The site on the intracellular sulfur oxidation protein DsrF, from Oceanospirillales, posed a problem of mixed chemistry. Acidic side chains lay scattered across its helices, strands and loops, interspersed with aromatic rings, a lysine and accessible backbone. Such polar groups are well solvated in the free protein, and a binder that covers them must compensate for the water it displaces. The binder studied here was a nanobody of 125 residues.

The target sequence was: MASLCILSSHTPYGSTLVRDGIETLLVAASYDLDTALVALGPGILQLLKEQAPDALPGKNTSSMLMALELYGVESVYVCQEDLHEYGLTCEDLLIETKAIARSELAGLLSSFDHVLNF

The starting binder sequence was: QVQLVESGGGLVQAGGSLRLACIASGRTSSIRRMAWFRQAPGKEREFVAAILRRTGFDYYGESVKGRFTISRDNAKNTVYLQMNRLKPEDTAVYFCAAAVRKSRHRREPEAYDFWGQGTQVTVSS

Folding the sequences together gives this model.
């Protein structure tokens, strides 16, 4: 079975890159691929719990993130160091994630047949 | 065909700890995910924890989060459940389960293809 990782490294504000990555992930998961999301740097912001109406692009993105498990996305990772730089923990995030050390990212990414950066 | 054997159940006082193990045999390379469920008398089977075989991504039921830890040893085809700060409410038969297929409802028993016979955990007050 082929595997795909979506690497999300861009801010959710002011562009559609984050949404495009989530949509690609959902489509891939619907086709029985082993799928994961890895959020780095500003890409982590897409995962914040909705606390202010203007913090993230509309409820559509939040709804799509909440649907990841339903579509069979198996894992969501966040860079531990980047999470820490924002002063966040996994408990601050909208969905269940696993923090991974930056030093382990290359090994994780190389374990997937395909990695797409958004 | 996958066969699962649990061990490590027993009687423990509240506040204590217990470690369960589940050894998989057969077509273990086909396993995508292993999980623990539990069932108290008169209740439905409750999701406890799961771990992905390939990546080690783990997740937990709300009632055990922060107290229980699932881990794996792929070389031994074994998963473990470390149960800390046990409460009388944790008393149940604990079942190991394995999924060989992708599932949309990975916290539901229907998402799992193979099951162990269960091991009793009893937490006394």
């Amino acid at each position: 079975m082929a595997s795909l990782c979506i690497l999300s490294s861009h801010t959710p504000y002011g562009s559609t890159l984050v949404r495009d990555g989530i949509e690609t992930l959902l489509v891939a998961a619907s086709y029985d691929l082993d799928t994961a999301l890895v959020a780095l740097g500003p890409g982590i912001l897409q995962l914040l719990k909705e606390q202010a109406p203007d913090a993230l692009p509309g409820k559509n993105t939040s709804s799509m993130l909440m649907a990841l498990e339903l579509y069979g996305v198996e894992s969501v990772y966040v860079c531990q160091e980047d999470l820490h730089e924002y002063g966040l923990t996994c408990e601050d995030l909208l969905i269940e994630t696993k923090a991974i050390a930056r030093s382990e990212l290359a090994g994780l990414l190389s374990s997937f047949d395909h990695v797409l950066n958004f | 065909q996958v066969q699962l054997v649990e061990s490590g159940g027993g009687l423990v006082q509240a506040g204590g700890s217990l470690r369960l193990a589940c050894i998989a045999s057969g077509r273990t390379s086909s396993i995508r995910r292993m999980a623990w469920f539990r069932q108290a008398p008169g209740k439905e089977r409750e999701f406890v924890a799961a771990i992905l075989r390939r990546t080690g991504f783990d997740y937990y039921g709300e009632s055990v989060k922060g107290r229980f830890t699932i881990s794996r040893d792929n070389a031994k085809n074994t998963v473990y459940l470390q149960m800390n700060r046990l409460k009388p409410e944790d008393t149940a038969v604990y079942f190991c389960a394995a999924a060989v297929r992708k599932s949309r409802h990975r916290r539901e028993p229907e998402a799992y293809d193979f099951w162990g016979q269960g091991t009793q955990v009893t937490v006394s007050s």

Residues were numbered sequentially along each chain, without an antibody numbering scheme. All structures and effects of substitution were inferred by computation, and none was measured. Each mutant was compared with its parent, the best design up to that point.

The first mutant combined R to Y at position 54 with R to L at position 104. In CDR2, R54 had formed a salt bridge with target D34, hydrogen bonded to the backbone of S111 and rested against F112, while R104 in CDR3 had lain against target L70. With these substitutions, the complex was predicted to form far less readily. The mutant could not be placed reliably on the target. Lost charge pairing at D34 was a plausible cause, although the two changes could not be separated.

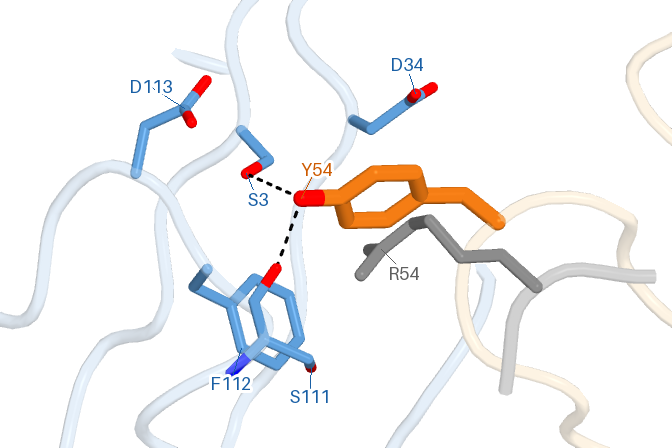
R to Y at binder position 54 near target D34, S111 and F112, with the old side chain gray, the new one orange and target residues blue. Dashes in these pictures mark polar contacts in a single prediction; a bond that most other predictions lack is treated as absent in the text.

The starting design next received R to W at position 54 and F to R at position 57. Alongside the contacts of R54, the ring of F57 had covered target S75, V76, Y77, T97 and K98. This pair, compared with the parent, produced much looser predicted binding, and no dependable binding geometry emerged. Either change might have been responsible, since one removed a positive charge from beside D34 and the other introduced one near K98.

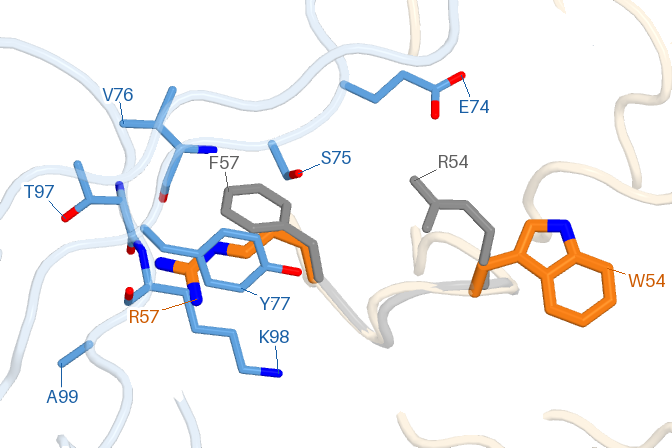
R to W at position 54 and F to R at position 57, laid onto the parent's pose, with target S75, V76, Y77 and K98.

R to T at position 106 replaced a CDR3 arginine that had lain along target E69, paired with its charge and hydrogen bonded to the backbone of E74. As a result, predicted affinity decreased. The mutant's position on the target was uncertain, but a short, neutral threonine could presumably neither span these groups nor complement the carboxylate.

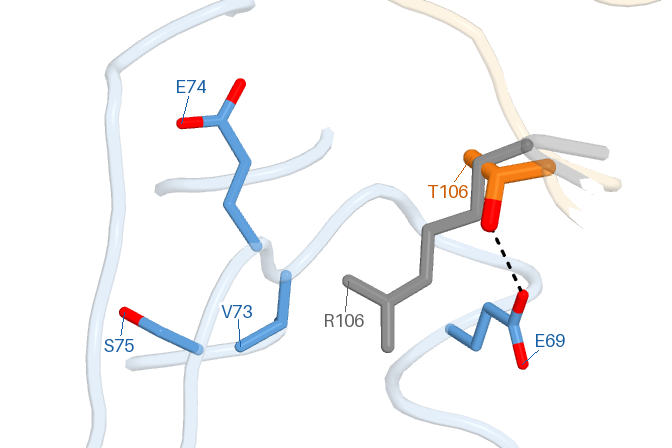
R to T at position 106, with target E69, V73 and E74.

Another mutant carried F to L at position 57 and R to N at position 104, replacing the ring over target S75 to Y77 and the arginine beside L70. Its complex was expected to form much less readily, and the model settled on no trustworthy arrangement. Leucine preserved hydrophobicity without the flat aromatic face, and asparagine lacked both reach and charge, so either could have contributed.

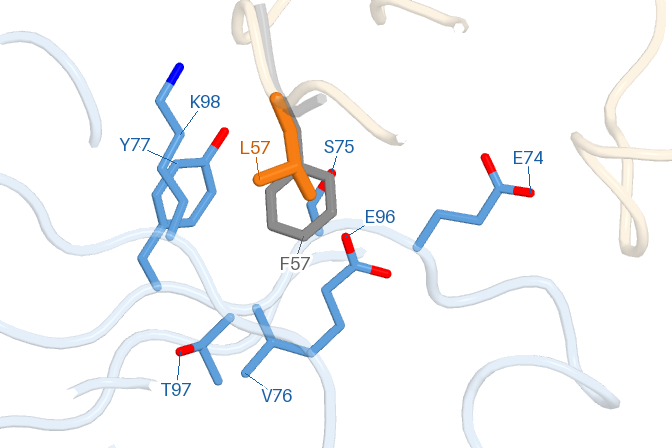
F to L at position 57, with target S75, V76, Y77, T97 and K98.

K to G at position 102 removed a CDR3 side chain that had hydrogen bonded to the backbone of target A29 and L33 and contacted D32 and G72. The substitution produced tighter predicted binding than the parent and was carried forward. Glycine only grazed target D32 and E74, but its surroundings changed. Binder S103 now met G72 and hydrogen bonded to E74, and binder R32 gained a hydrogen bond to the backbone of target D32. Meanwhile, binder F57 lost target T97, and binder R104 left target L70. The extra room or backbone freedom probably let the loop settle more favorably, outweighing the lysine's own contacts.

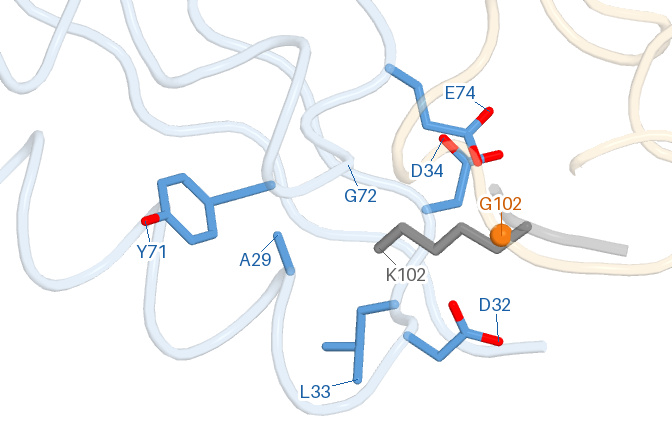
K to G at position 102, with target A29, D32, L33, G72 and E74.

On this new parent, G to D at position 56 was combined with F to Y at position 57. In the starting design the backbone of G56 had hydrogen bonded to target K98, and F57 still covered S75, V76, Y77 and K98. Predicted affinity increased, and this mutant became the parent. Tyrosine retained the ring's contacts and added a hydrogen bond to the backbone of V76, whereas the aspartate made only marginal contact with K98. Binder K65, in the framework, also gained a salt bridge with target E96. The added hydroxyl offered a likely explanation, though this mutant alone could not apportion the credit.

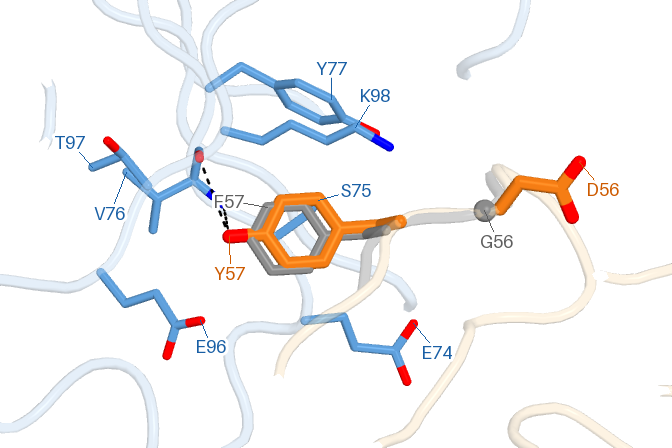
G to D at position 56 and F to Y at position 57, with target S75, V76, Y77 and K98.

Y to M at position 57 exchanged that ring, with its hydrogen bond to target V76, for a flexible thioether. The complex was predicted to form far less readily, and no reliable placement was obtained. Methionine offered neither a rigid face nor a hydroxyl, which suggested that hydrophobicity alone was insufficient on this strand.

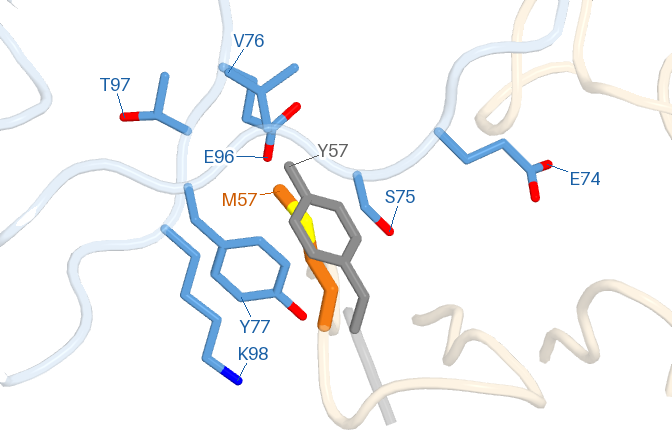
Y to M at position 57, with target S75, V76, Y77 and K98.

R to M at position 106 altered the residue that linked target E69 to the backbone of E74. Relative to the parent, it produced much looser computed binding, with the binder's orientation left unresolved. Methionine preserved much of arginine's length, so the missing charge and hydrogen bond donors were the probable cause.

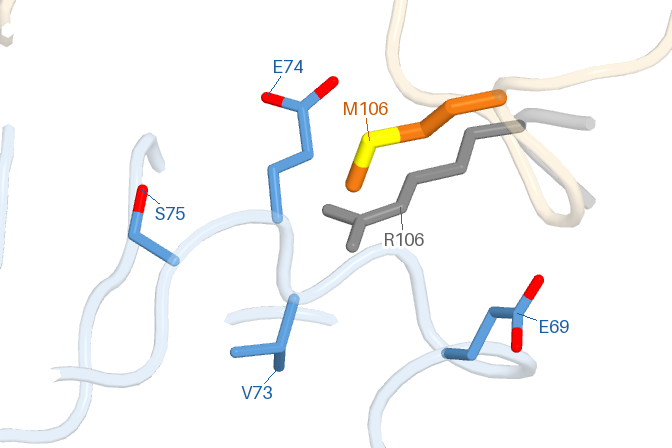
R to M at position 106, with target E69, E74 and S75.

Y to F at position 57 was then paired with R to N at position 104. In the parent, Y57 hydrogen bonded to target V76, and R104 now hydrogen bonded to the backbone of target S30 and leaned on Y71. Modelled affinity fell sharply. Phenylalanine kept S75, Y77 and K98 but lost V76, asparagine merely brushed target E69 to G72, and the bridge from binder K65 to target E96 disappeared. Weakened contacts in both loops may have added together.

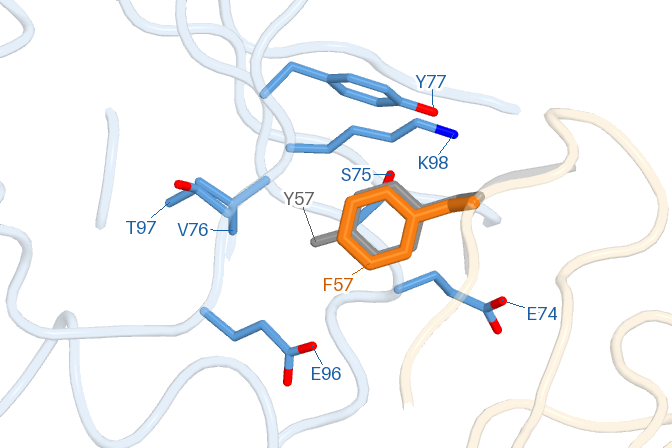
Y to F at position 57, with target S75, V76, Y77 and K98.

R to T at position 104 changed only the arginine that reached target S30 and Y71. The complex was expected to form less readily. Threonine fitted against L70 and Y71 but made no hydrogen bond to S30. Binder R32 also lost its hydrogen bond to target D32, binder S103 its close contact with target E74, and binder K65 its bridge to target E96. Local packing apparently could not replace a long, charged donor.

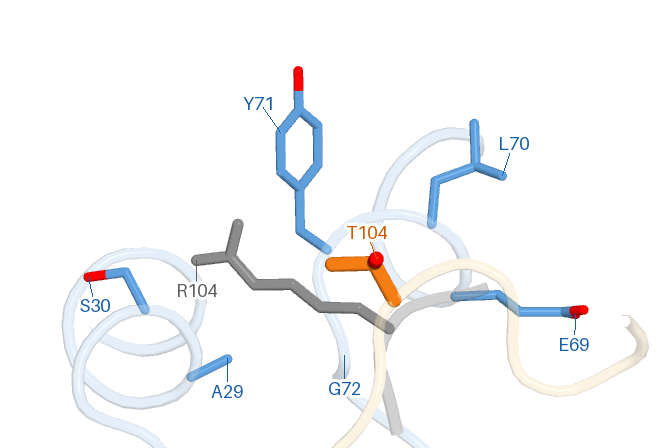
R to T at position 104, with target S30, L70 and Y71.

The next mutant combined Y to W at position 57 with D to T at position 58, replacing the tyrosine on target S75 to Y77 and an aspartate that had formed a salt bridge with target K98. It gave much looser predicted binding than the parent. Tryptophan extended the ring contacts to T97 but lacked the hydrogen bond to V76, and threonine scarcely reached E96. Binder K65 and R107 both lost their bridges to target E96, and binder R106 moved its backbone partner from target E74 to E69. New contacts from binder R32 to target D34 and from binder Y59 to the backbone of target E74 evidently did not compensate. The larger ring, the lost charge or both may have shifted the interface.

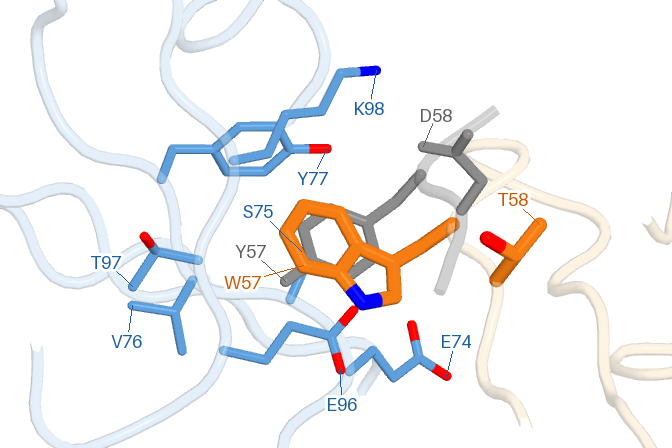
Y to W at position 57 and D to T at position 58, with target V76, Y77, E96, T97 and K98.

R to L at position 54 was tested together with Y to F at position 57. In this parent, R54 engaged target D34, F112 and both the backbone and side chain of S111, while Y57 was bonded to target V76. Predicted affinity decreased steeply. Leucine touched D34 and F112 without polar interactions, phenylalanine lost V76, and binder K65 again parted from target E96. Binder R32 paired with target D34 and binder T55 met target Y77 and L108, but these gains seemingly could not offset the polar contacts removed.

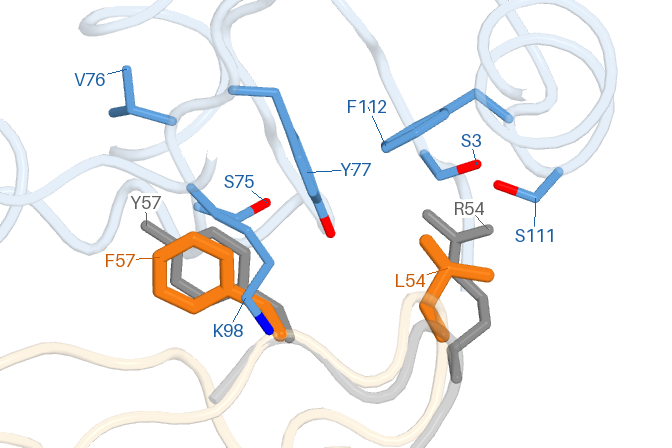
R to L at position 54 and Y to F at position 57, with target V76, Y77, S111 and F112.

R to K at position 106 retained the positive charge of the residue contacting target E69 and E74. The complex was predicted to form less readily. Lysine still lay along E69 and hydrogen bonded to the E74 backbone, but the salt bridge was absent. Contacts from binder R32, K65 and S103 to target D32, E96 and G72, respectively, were also lost. Together with the threonine and methionine mutants, this suggested that the broad guanidinium group was needed to serve both partners at once.

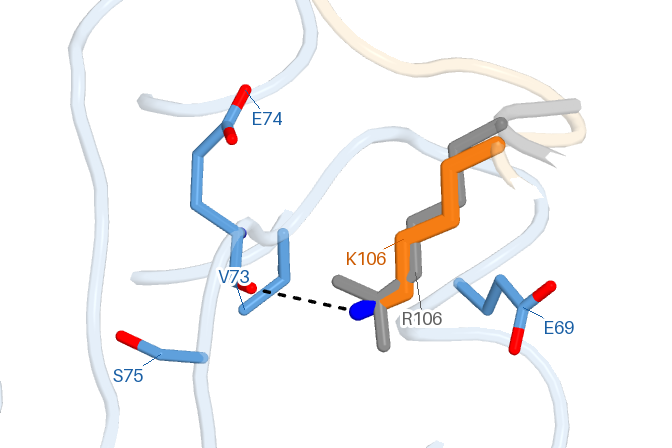
R to K at position 106, with target E69, V73 and E74.

R to S at position 54 shortened the side chain that had engaged target D34, S111 and F112. Compared with the parent, it produced far looser predicted binding. Serine made only faint contact with D34 and none with the other two. This single substitution showed that losing the arginine could by itself cause a large predicted decline, consistent with every double mutant that had replaced it.

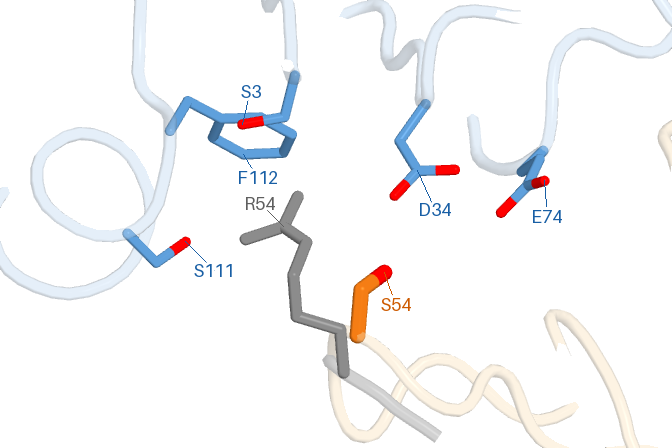
R to S at position 54, with target D34, S111 and F112.

Y to F at position 57, made alone, removed just the hydroxyl from the ring that was bonded to the backbone of target V76. As a result, computed affinity decreased. Phenylalanine still covered S75, V76, Y77 and K98, and the hydrogen bond was the only interaction lost. The hydroxyl therefore probably contributed to the earlier gain, while any benefit of binder D56 remained unestablished.

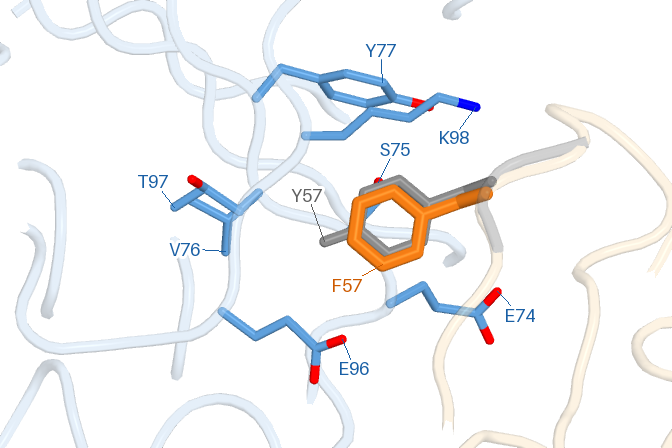
Y to F at position 57, with target S75, V76, Y77 and K98.

The best design overall carried K to G at position 102, G to D at position 56 and F to Y at position 57. It was predicted to bind far better than the starting design, although confidence in its modelled interface was only moderate.

Its sequence was: QVQLVESGGGLVQAGGSLRLACIASGRTSSIRRMAWFRQAPGKEREFVAAILRRTDYDYYGESVKGRFTISRDNAKNTVYLQMNRLKPEDTAVYFCAAAVRGSRHRREPEAYDFWGQGTQVTVSS

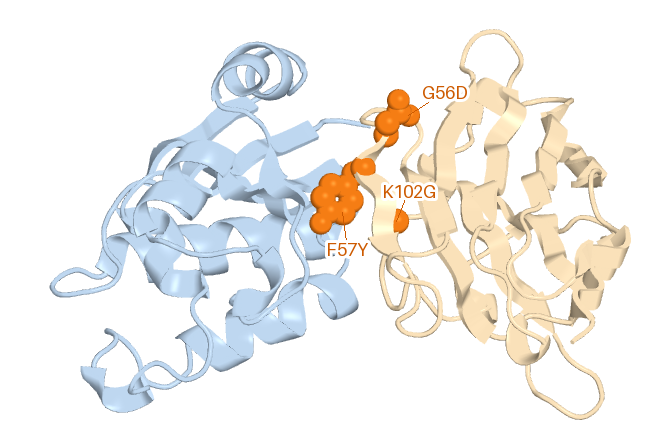
The final complex, with the target pale blue, the binder pale orange and the side chains that differ from the start shown as orange spheres.

Overall, the predictions favored long arginines that joined charge pairing or packing with hydrogen bonds to the target's backbone. Binder R54 served target D34, S111 and F112, binder R106 served target E69 and E74, and binder R104 served target S30 and Y71. Tyrosine was preferred at binder position 57, where its ring covered the target strand and its hydroxyl reached V76. At position 102, glycine was favored over lysine, apparently because it let neighboring residues approach the target. Salt bridges from binder R32 to target D32 and E74, binder D58 to target K98, and binder K65 and R107 to target E96 completed the modelled interface, though none was tested in isolation. The predictions argued against short or nonpolar replacements for the arginines at 54, 104 and 106, against even lysine at 106, and against giving up either the ring or the hydroxyl at 57.